The target was the DNA primase/nucleoside triphosphatase C-terminal domain-containing protein of Phytophthora parasitica.

Target sequence: MTTASNEGIVNYVNELKESGLNGIVHTESQGQYRVERDIMYQHYQRWCETAGEVPDKRSKFCEKLSKLDKRITFKRYKESGATPYGFFFPIDFNQV

Starting binder sequence: QNYYGYSEEELIRAGRRGDSISGVPILGIIHDLLRNPERADPARLLRLIDSAKEAAKKSGSKSLKRVAALWERKVEKFIAAQ

All structures and changes in binding described here were predicted by computation, not measured.

The first step introduced V67L+W71Y into helix 4 of the binder. Both original residues packed against target V25, and V67 also met target I39. Predicted binding was much weaker, and the starting design remained the incumbent. The variant could not be placed on the target with confidence. A longer side chain at 67 may have crowded this hydrophobic patch, although its effect could not be separated from that of the tyrosine.

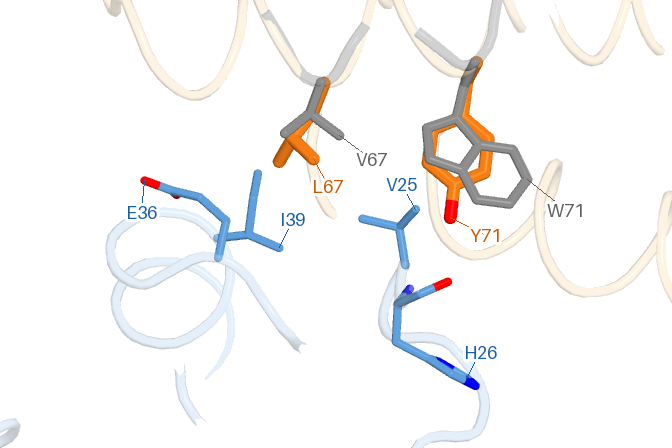
V67L+W71Y, overlaid on the earlier pose near target V25, H26, E36 and I39, with old side chains in gray, new ones in orange and target residues in blue. Here and below, any dashes link polar atoms that lie close in one sampled model; only those that persist from model to model count as bonds in the text.

Step 2 combined Y3M+L11R+R66E. Y3 had packed on target G23 and hydrogen-bonded to H43, while L11 grazed target R46. R66 had formed salt bridges with target E36 and E79 and rested on P84. Predicted affinity decreased sharply, and no reliable complex emerged. Placing a glutamate between two target glutamates was a likely cause, as it would turn attraction into repulsion.

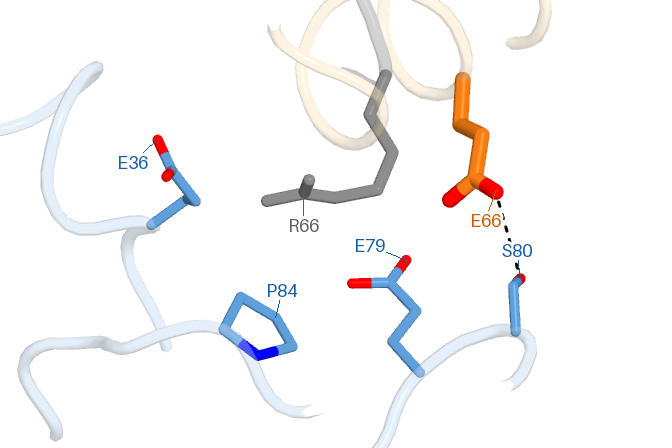
R66E beside target E36, E79, S80 and P84.

Step 3 made I21L+L27T+R35I in helix 2, where I21 lay against target R46, L27 against target V25, and R35 just within reach of target H26. The set was expected to reduce affinity greatly. The binding mode became uncertain, so any explanation is tentative, but the smaller, more polar threonine would cover the target's valine less well.

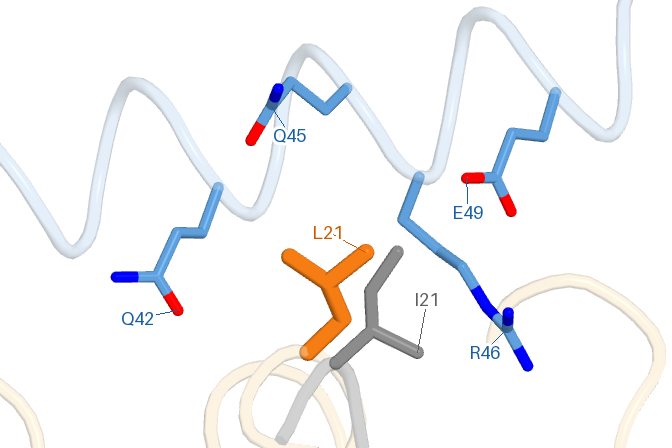
I21L, superimposed on the earlier pose, with target Q42, Q45, R46 and E49.

Step 4 changed two loop residues with N2R+S61D. N2 had no persistent contact, and S61 only brushed target Q42. Predicted binding was stronger, and the variant became the incumbent. D61 hydrogen-bonded to target Q42, whereas R2 remained out of steady contact. A carboxylate is a good acceptor for a glutamine amide, which may explain the gain, though neither mutation was tested alone.

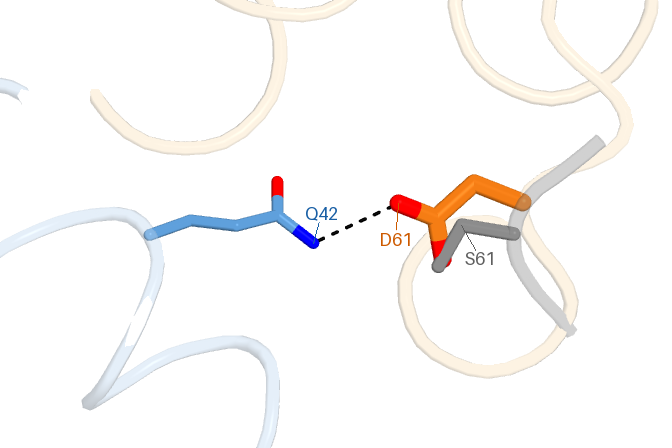
S61D next to target Q42.

Y4Q+H31F+R66H followed in step 5. In the incumbent, Y4 hydrogen-bonded to target H43 and packed on H43, R46 and W47. H31 packed on target V25 and H26 and hydrogen-bonded to the latter, including its backbone, while R66 bridged target E36 and E79. Predicted affinity fell steeply, and the variant had no dependable pose. Each change plausibly removed something useful: an aromatic surface at 4, hydrogen-bonding atoms at 31, and a long, charged side chain at 66.

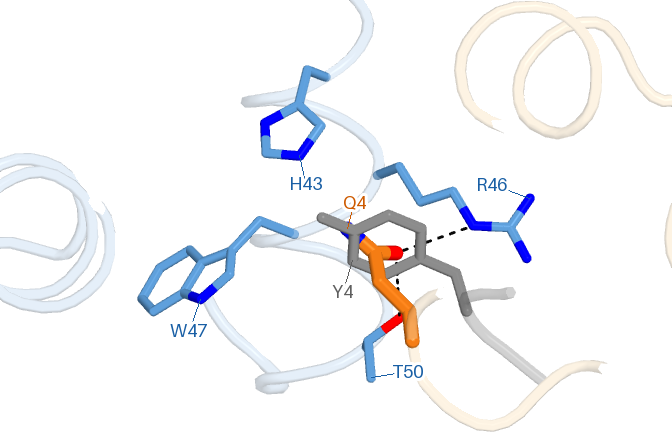
Y4Q among target H43, R46, W47 and T50.

In step 6, L27I+V67M altered two binder residues that packed on target V25, with V67 also touching I39. Predicted binding was far weaker, and the partners could not be confidently docked. Since both replacements were hydrophobic, the result suggested that this patch was sensitive to side-chain shape as well.

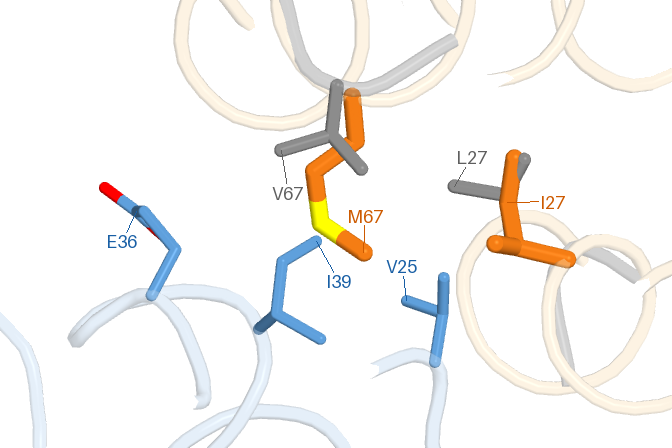
L27I+V67M, laid onto the earlier pose, around target V25, E36 and I39.

Step 7 paired G28A+L70K. G28 sat at the margin of target G23, I24 and V25, and L70 packed on target E79. The pair was expected to reduce affinity substantially. A28 packed on target G23 and I24, but binder D32 lost its hydrogen bond to the G23 backbone. K70 gained a salt bridge with target E79 and a hydrogen bond to T27, yet approached the like-charged target R34. That repulsion, or crowding by the added methyl group at 28, may have outweighed the new contacts.

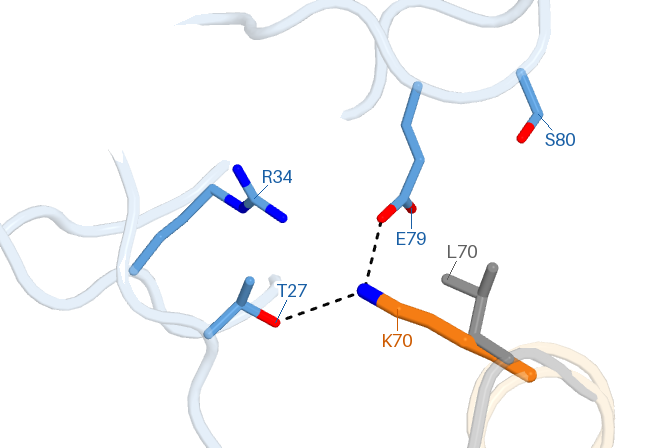
L70K with target T27, R34, E79 and S80.

Step 8 introduced P25D+D32M+W71M. P25 had no steady partner, D32 hydrogen-bonded to the backbone of target G23, and W71 packed on target V25. Predicted affinity increased greatly, and this design replaced the incumbent. D25 packed against target R46 and formed a salt bridge with it, M32 lay on target N22 and G23, and M71 kept the contact with V25. Elsewhere, binder D19 gained a salt bridge with target R46, and binder Y6 and S20 gained hydrogen bonds to target E49 and Q42, respectively. Binder V24 lost its packing on target H43, and H31 its bond to the target H26 backbone. Surrounding the arginine with carboxylates probably helped, as might removing a proline from helix 2, but no mutation could be credited individually.

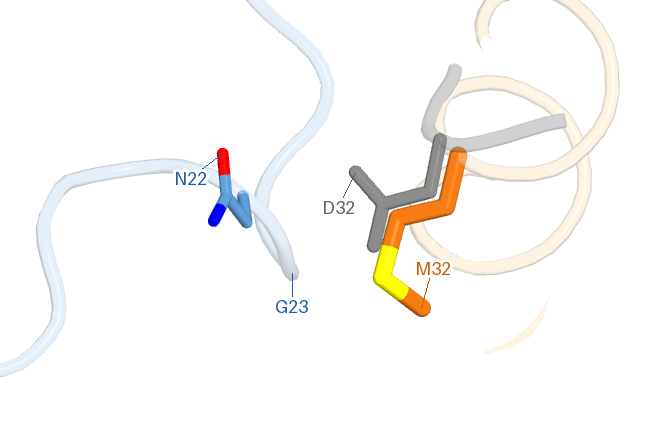
D32M against target N22 and G23.

Step 9 applied D25E+H31E+V67F. Binder D25 was paired with target R46, H31 engaged target V25 and H26, and V67 packed on target V25, E36 and I39. Predicted binding was markedly weaker. The pose shifted, and although E25 kept the salt bridge, E31 lost target H26 and scarcely reached V25. F67 retained target E36 and I39 but left V25, and binder R66 came off target P84. The bulky ring and the loss of the histidine may together have dislodged the binder from the V25 patch.

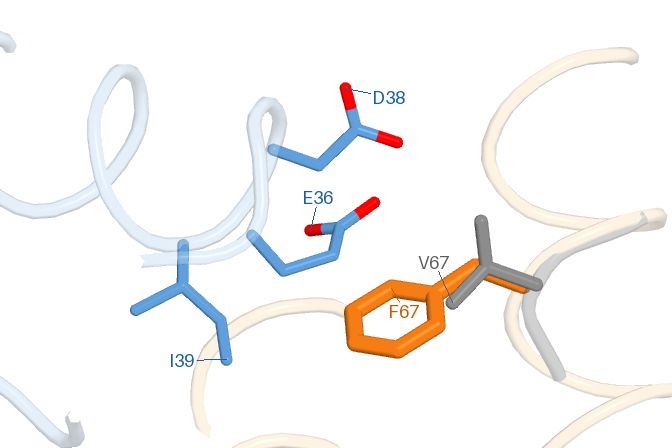
V67F with target E36, D38 and I39, the old binder superimposed on the new pose.

In step 10, S7T+E38K changed two binder loop residues, neither in steady contact with the target. The pair was expected to enhance affinity and was carried forward in the new incumbent. The replacements made no steady contact either, and binder Y4 lost its packing on target T50. The contacts did not explain the gain.

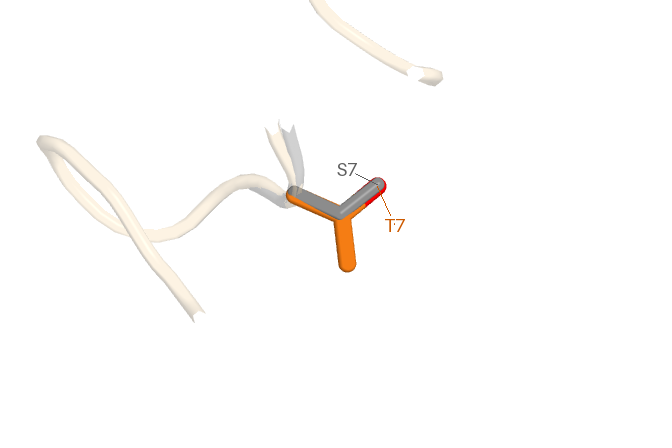
S7T, with no target residue close enough to be drawn.

Step 11 tested Y4R+L70Y. Y4 now packed on target G23 and R46, hydrogen-bonded to the G23 backbone, and bonded to target T50 through its own backbone. L70 lay on target E79. Predicted affinity decreased. R4 kept the T50 bond but exchanged G23 for target H43, which it hydrogen-bonded to, and W47, while still packing on R46. Y70 left target E79 and only skimmed T27, and binder Y6 gained packing on target E49. Setting one arginine against another may have been costly, as may the lost packing at 70.

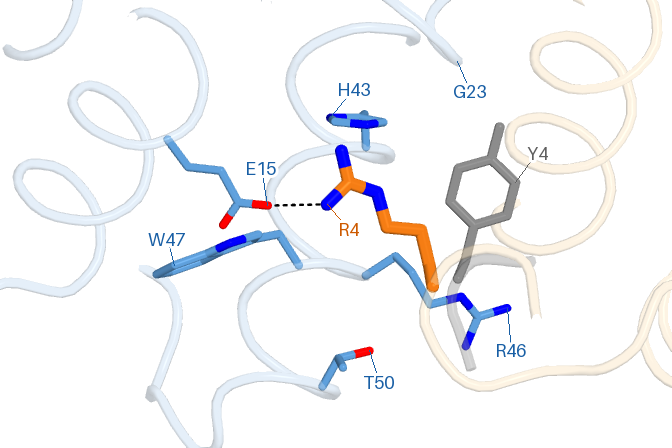
Y4R amid target E15, G23, H43, R46, W47 and T50.

L11D+V24Y came in step 12. L11 made only glancing contact with target R46, whereas V24 packed on target I39 and Q42. Predicted binding was much weaker, with no credible arrangement of the complex. A tyrosine was probably too large for the space against the target helix, and an aspartate could also have disturbed the binder's helix 1.

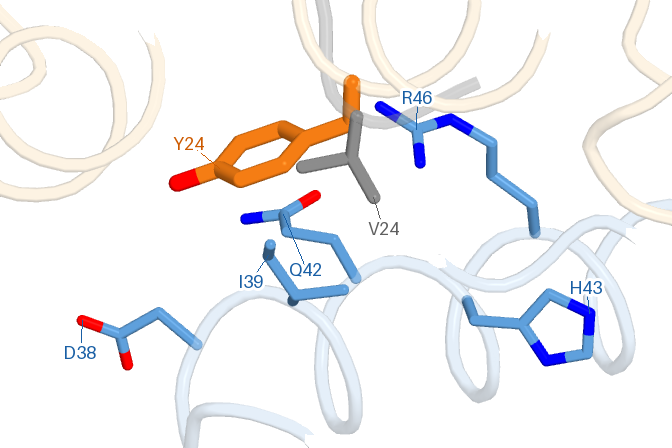
V24Y facing target D38, I39, Q42, H43 and R46.

Step 13 combined S22M+G28W+R73I. S22 hydrogen-bonded to target R46, G28 lay at the edge of target G23, I24 and V25, and R73 had no steady contact. A large decrease in affinity was predicted, and the binder's position was left unresolved. Methionine could not replace the serine hydroxyl, and tryptophan seemed unlikely to fit so near the target loop, consistent with the poor result for the variant carrying alanine there.

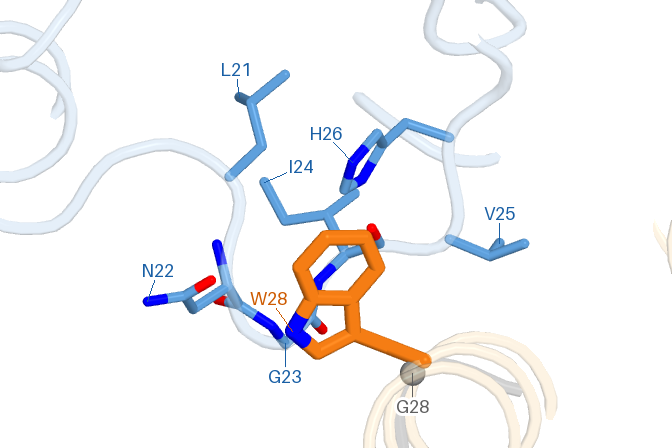
G28W, overlaid on the earlier pose, beside target residues L21 through H26.

In step 14, S22E+L70H replaced the binder serine bonded to target R46 and the leucine packed on target E79. These mutations were expected to reduce affinity severely, and no trustworthy pose was obtained. Glutamate might seem a natural partner for R46, but binder D19 and D25 already served that role. Another acid may have been too long or repelled by them, although L70H could equally have been responsible.

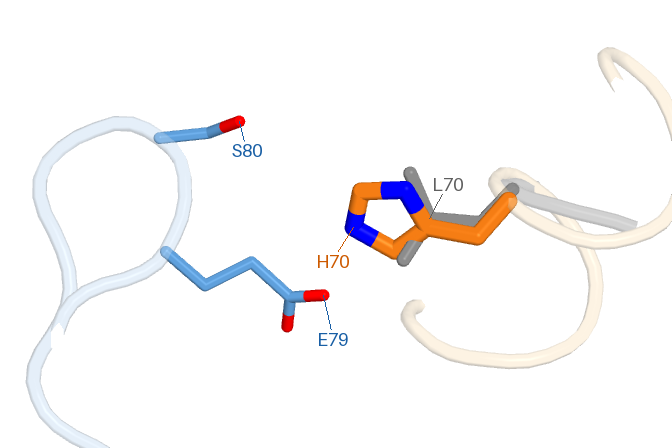
L70H near target E79 and S80.

Step 15 made Y6F+L70V+R73Y. Y6 packed on target R46 and hydrogen-bonded to E49, L70 contacted target E79, and R73 had no lasting partner. Predicted binding was weaker. F6 preserved the packing on R46 but lacked the hydroxyl needed to bond to E49, and neither V70 nor Y73 contacted the target steadily. The lost hydrogen bond and the shorter reach at 70 were both plausible causes.

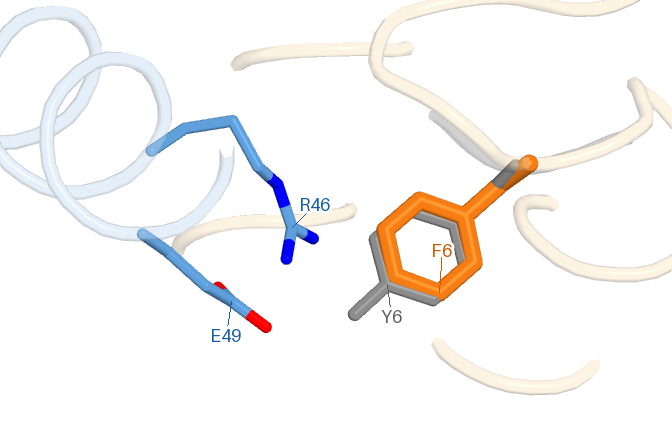
Y6F with target R46 and E49.

Step 16 introduced Y6L+L11V, changing the tyrosine that engaged target R46 and E49 and the leucine that grazed R46. Predicted affinity went down. L6 hardly reached R46 and made no bond to E49, and V11 had no steady contact, although binder Y4 regained packing on target T50. Together with the previous step, this suggested that position 6 benefited from a ring bearing a hydroxyl.

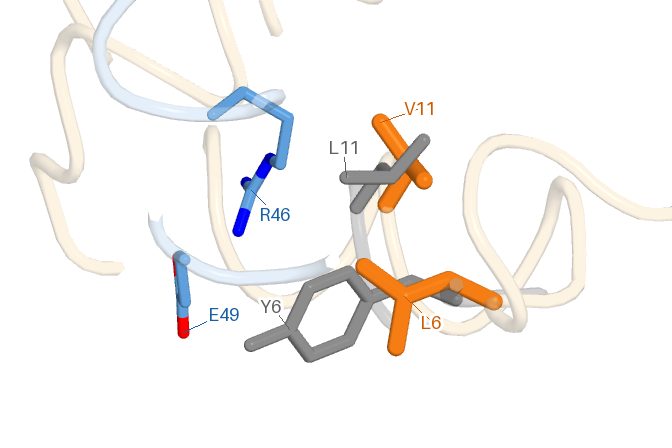
Y6L+L11V near target R46 and E49.

Step 17 paired I21L+R35V. I21 packed on target Q42, Q45 and R46 and hydrogen-bonded to Q42 through its backbone, while R35 lightly touched target H26. Predicted binding was far weaker. L21 kept only a marginal contact with R46, and V35 had no steady partner. Leucine and isoleucine are the same size, so the position of the branch may have mattered for seating this residue on the target helix.

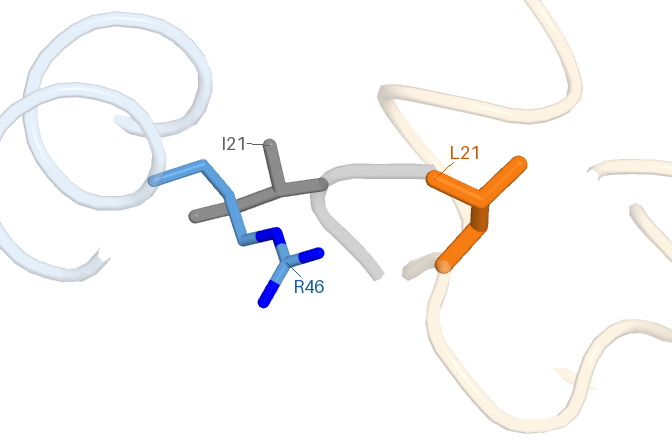
I21L beside target R46, with the old binder laid onto the new pose.

In step 18, D19E+R66Q altered the binder residues that formed salt bridges with target R46 and with target E36 and E79, respectively. The combination was expected to reduce affinity strongly, and the complex could not be modelled with confidence. D19E preserved its charge, so neutralizing position 66 was the more obvious suspect, though the longer acid may also have fitted poorly.

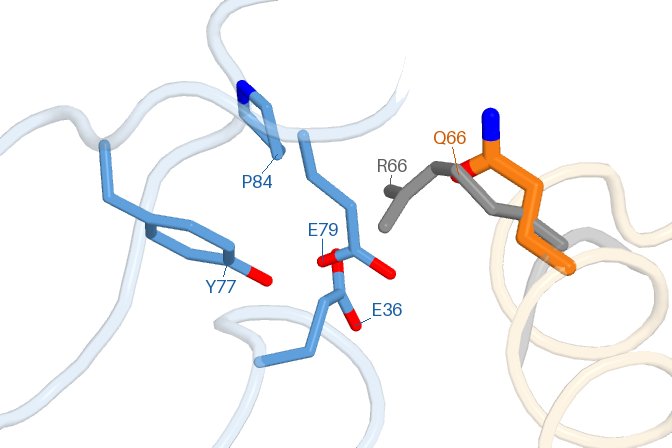
R66Q with target E36, Y77, E79 and P84.

Step 19 introduced I21Y+R66L+L70V. I21 lay on target Q42, Q45 and R46, R66 bridged target E36 and E79 and packed on P84, and L70 touched target E79. Predicted affinity decreased greatly. Y21 packed on Q42 and Q45 and hydrogen-bonded to Q45, but lost R46 and the backbone bond to Q42. L66 packed on E79 and P84 without salt bridges, and V70 stayed on E79. Binder Y4 gained packing on target T50, while Y6 lost its bond to target E49 and D25 its packing on target R46. Packing apparently could not replace the charge at 66, and the loosened hold on R46 probably added to the loss.

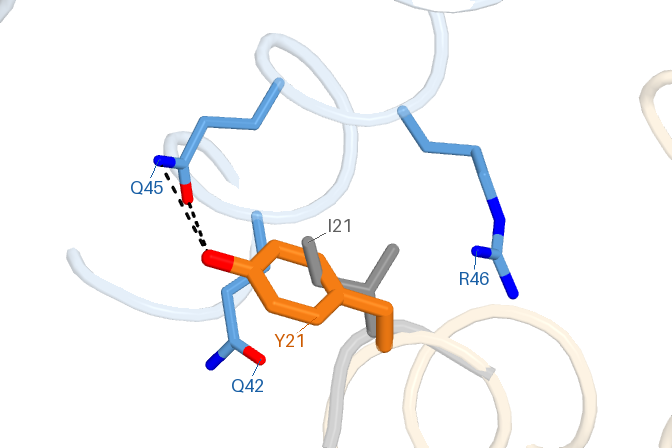
I21Y against target Q42, Q45 and R46.

The best design overall was the incumbent from step 10, which carried N2R+S7T+P25D+D32M+E38K+S61D+W71M. Its interface was modelled with confidence, and its predicted binding was much stronger than that of the starting design.

Final binder sequence: QRYYGYTEEELIRAGRRGDSISGVDILGIIHMLLRNPKRADPARLLRLIDSAKEAAKKSGDKSLKRVAALMERKVEKFIAAQ

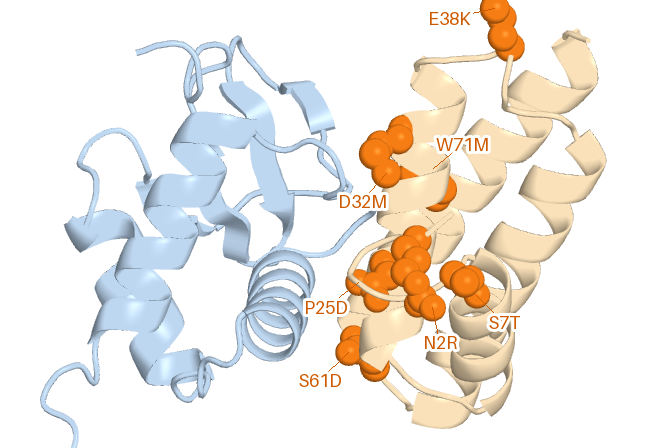
The final complex, with the target in pale blue, the binder in pale orange and side chains that differ from the start as orange spheres.

The predictions favored a binder that engaged three regions of this target, although mutations were always tested in groups and individual preferences remain inferences. On the target helix bearing Q42, R46 and E49, they favored aspartates at binder positions 19 and 25 and a serine at 22 around R46, with tyrosines at 4 and 6 packing against it and Y6 bonding to E49. Isoleucine at 21 and a compact valine at 24 suited this helix, and binder S20 and D61 supplied hydrogen bonds to Q42.

Around target G23, V25, H26 and I39, the predictions favored closely fitting hydrophobic side chains: leucine at binder position 27, valine at 67 and methionines at 32 and 71, with glycine leaving room at 28 and histidine at 31 bonding to H26. At the acidic patch formed by target E36, D38 and E79, they favored arginine at binder position 66, supported by hydrogen bonds from S63 and packing from L70. The changes to avoid were removing the charge at 66, enlarging 24, 28 or 67, dropping the hydroxyl at 6 or 22, and replacing I21, H31 or L70, since every variant that did so had weaker predicted binding.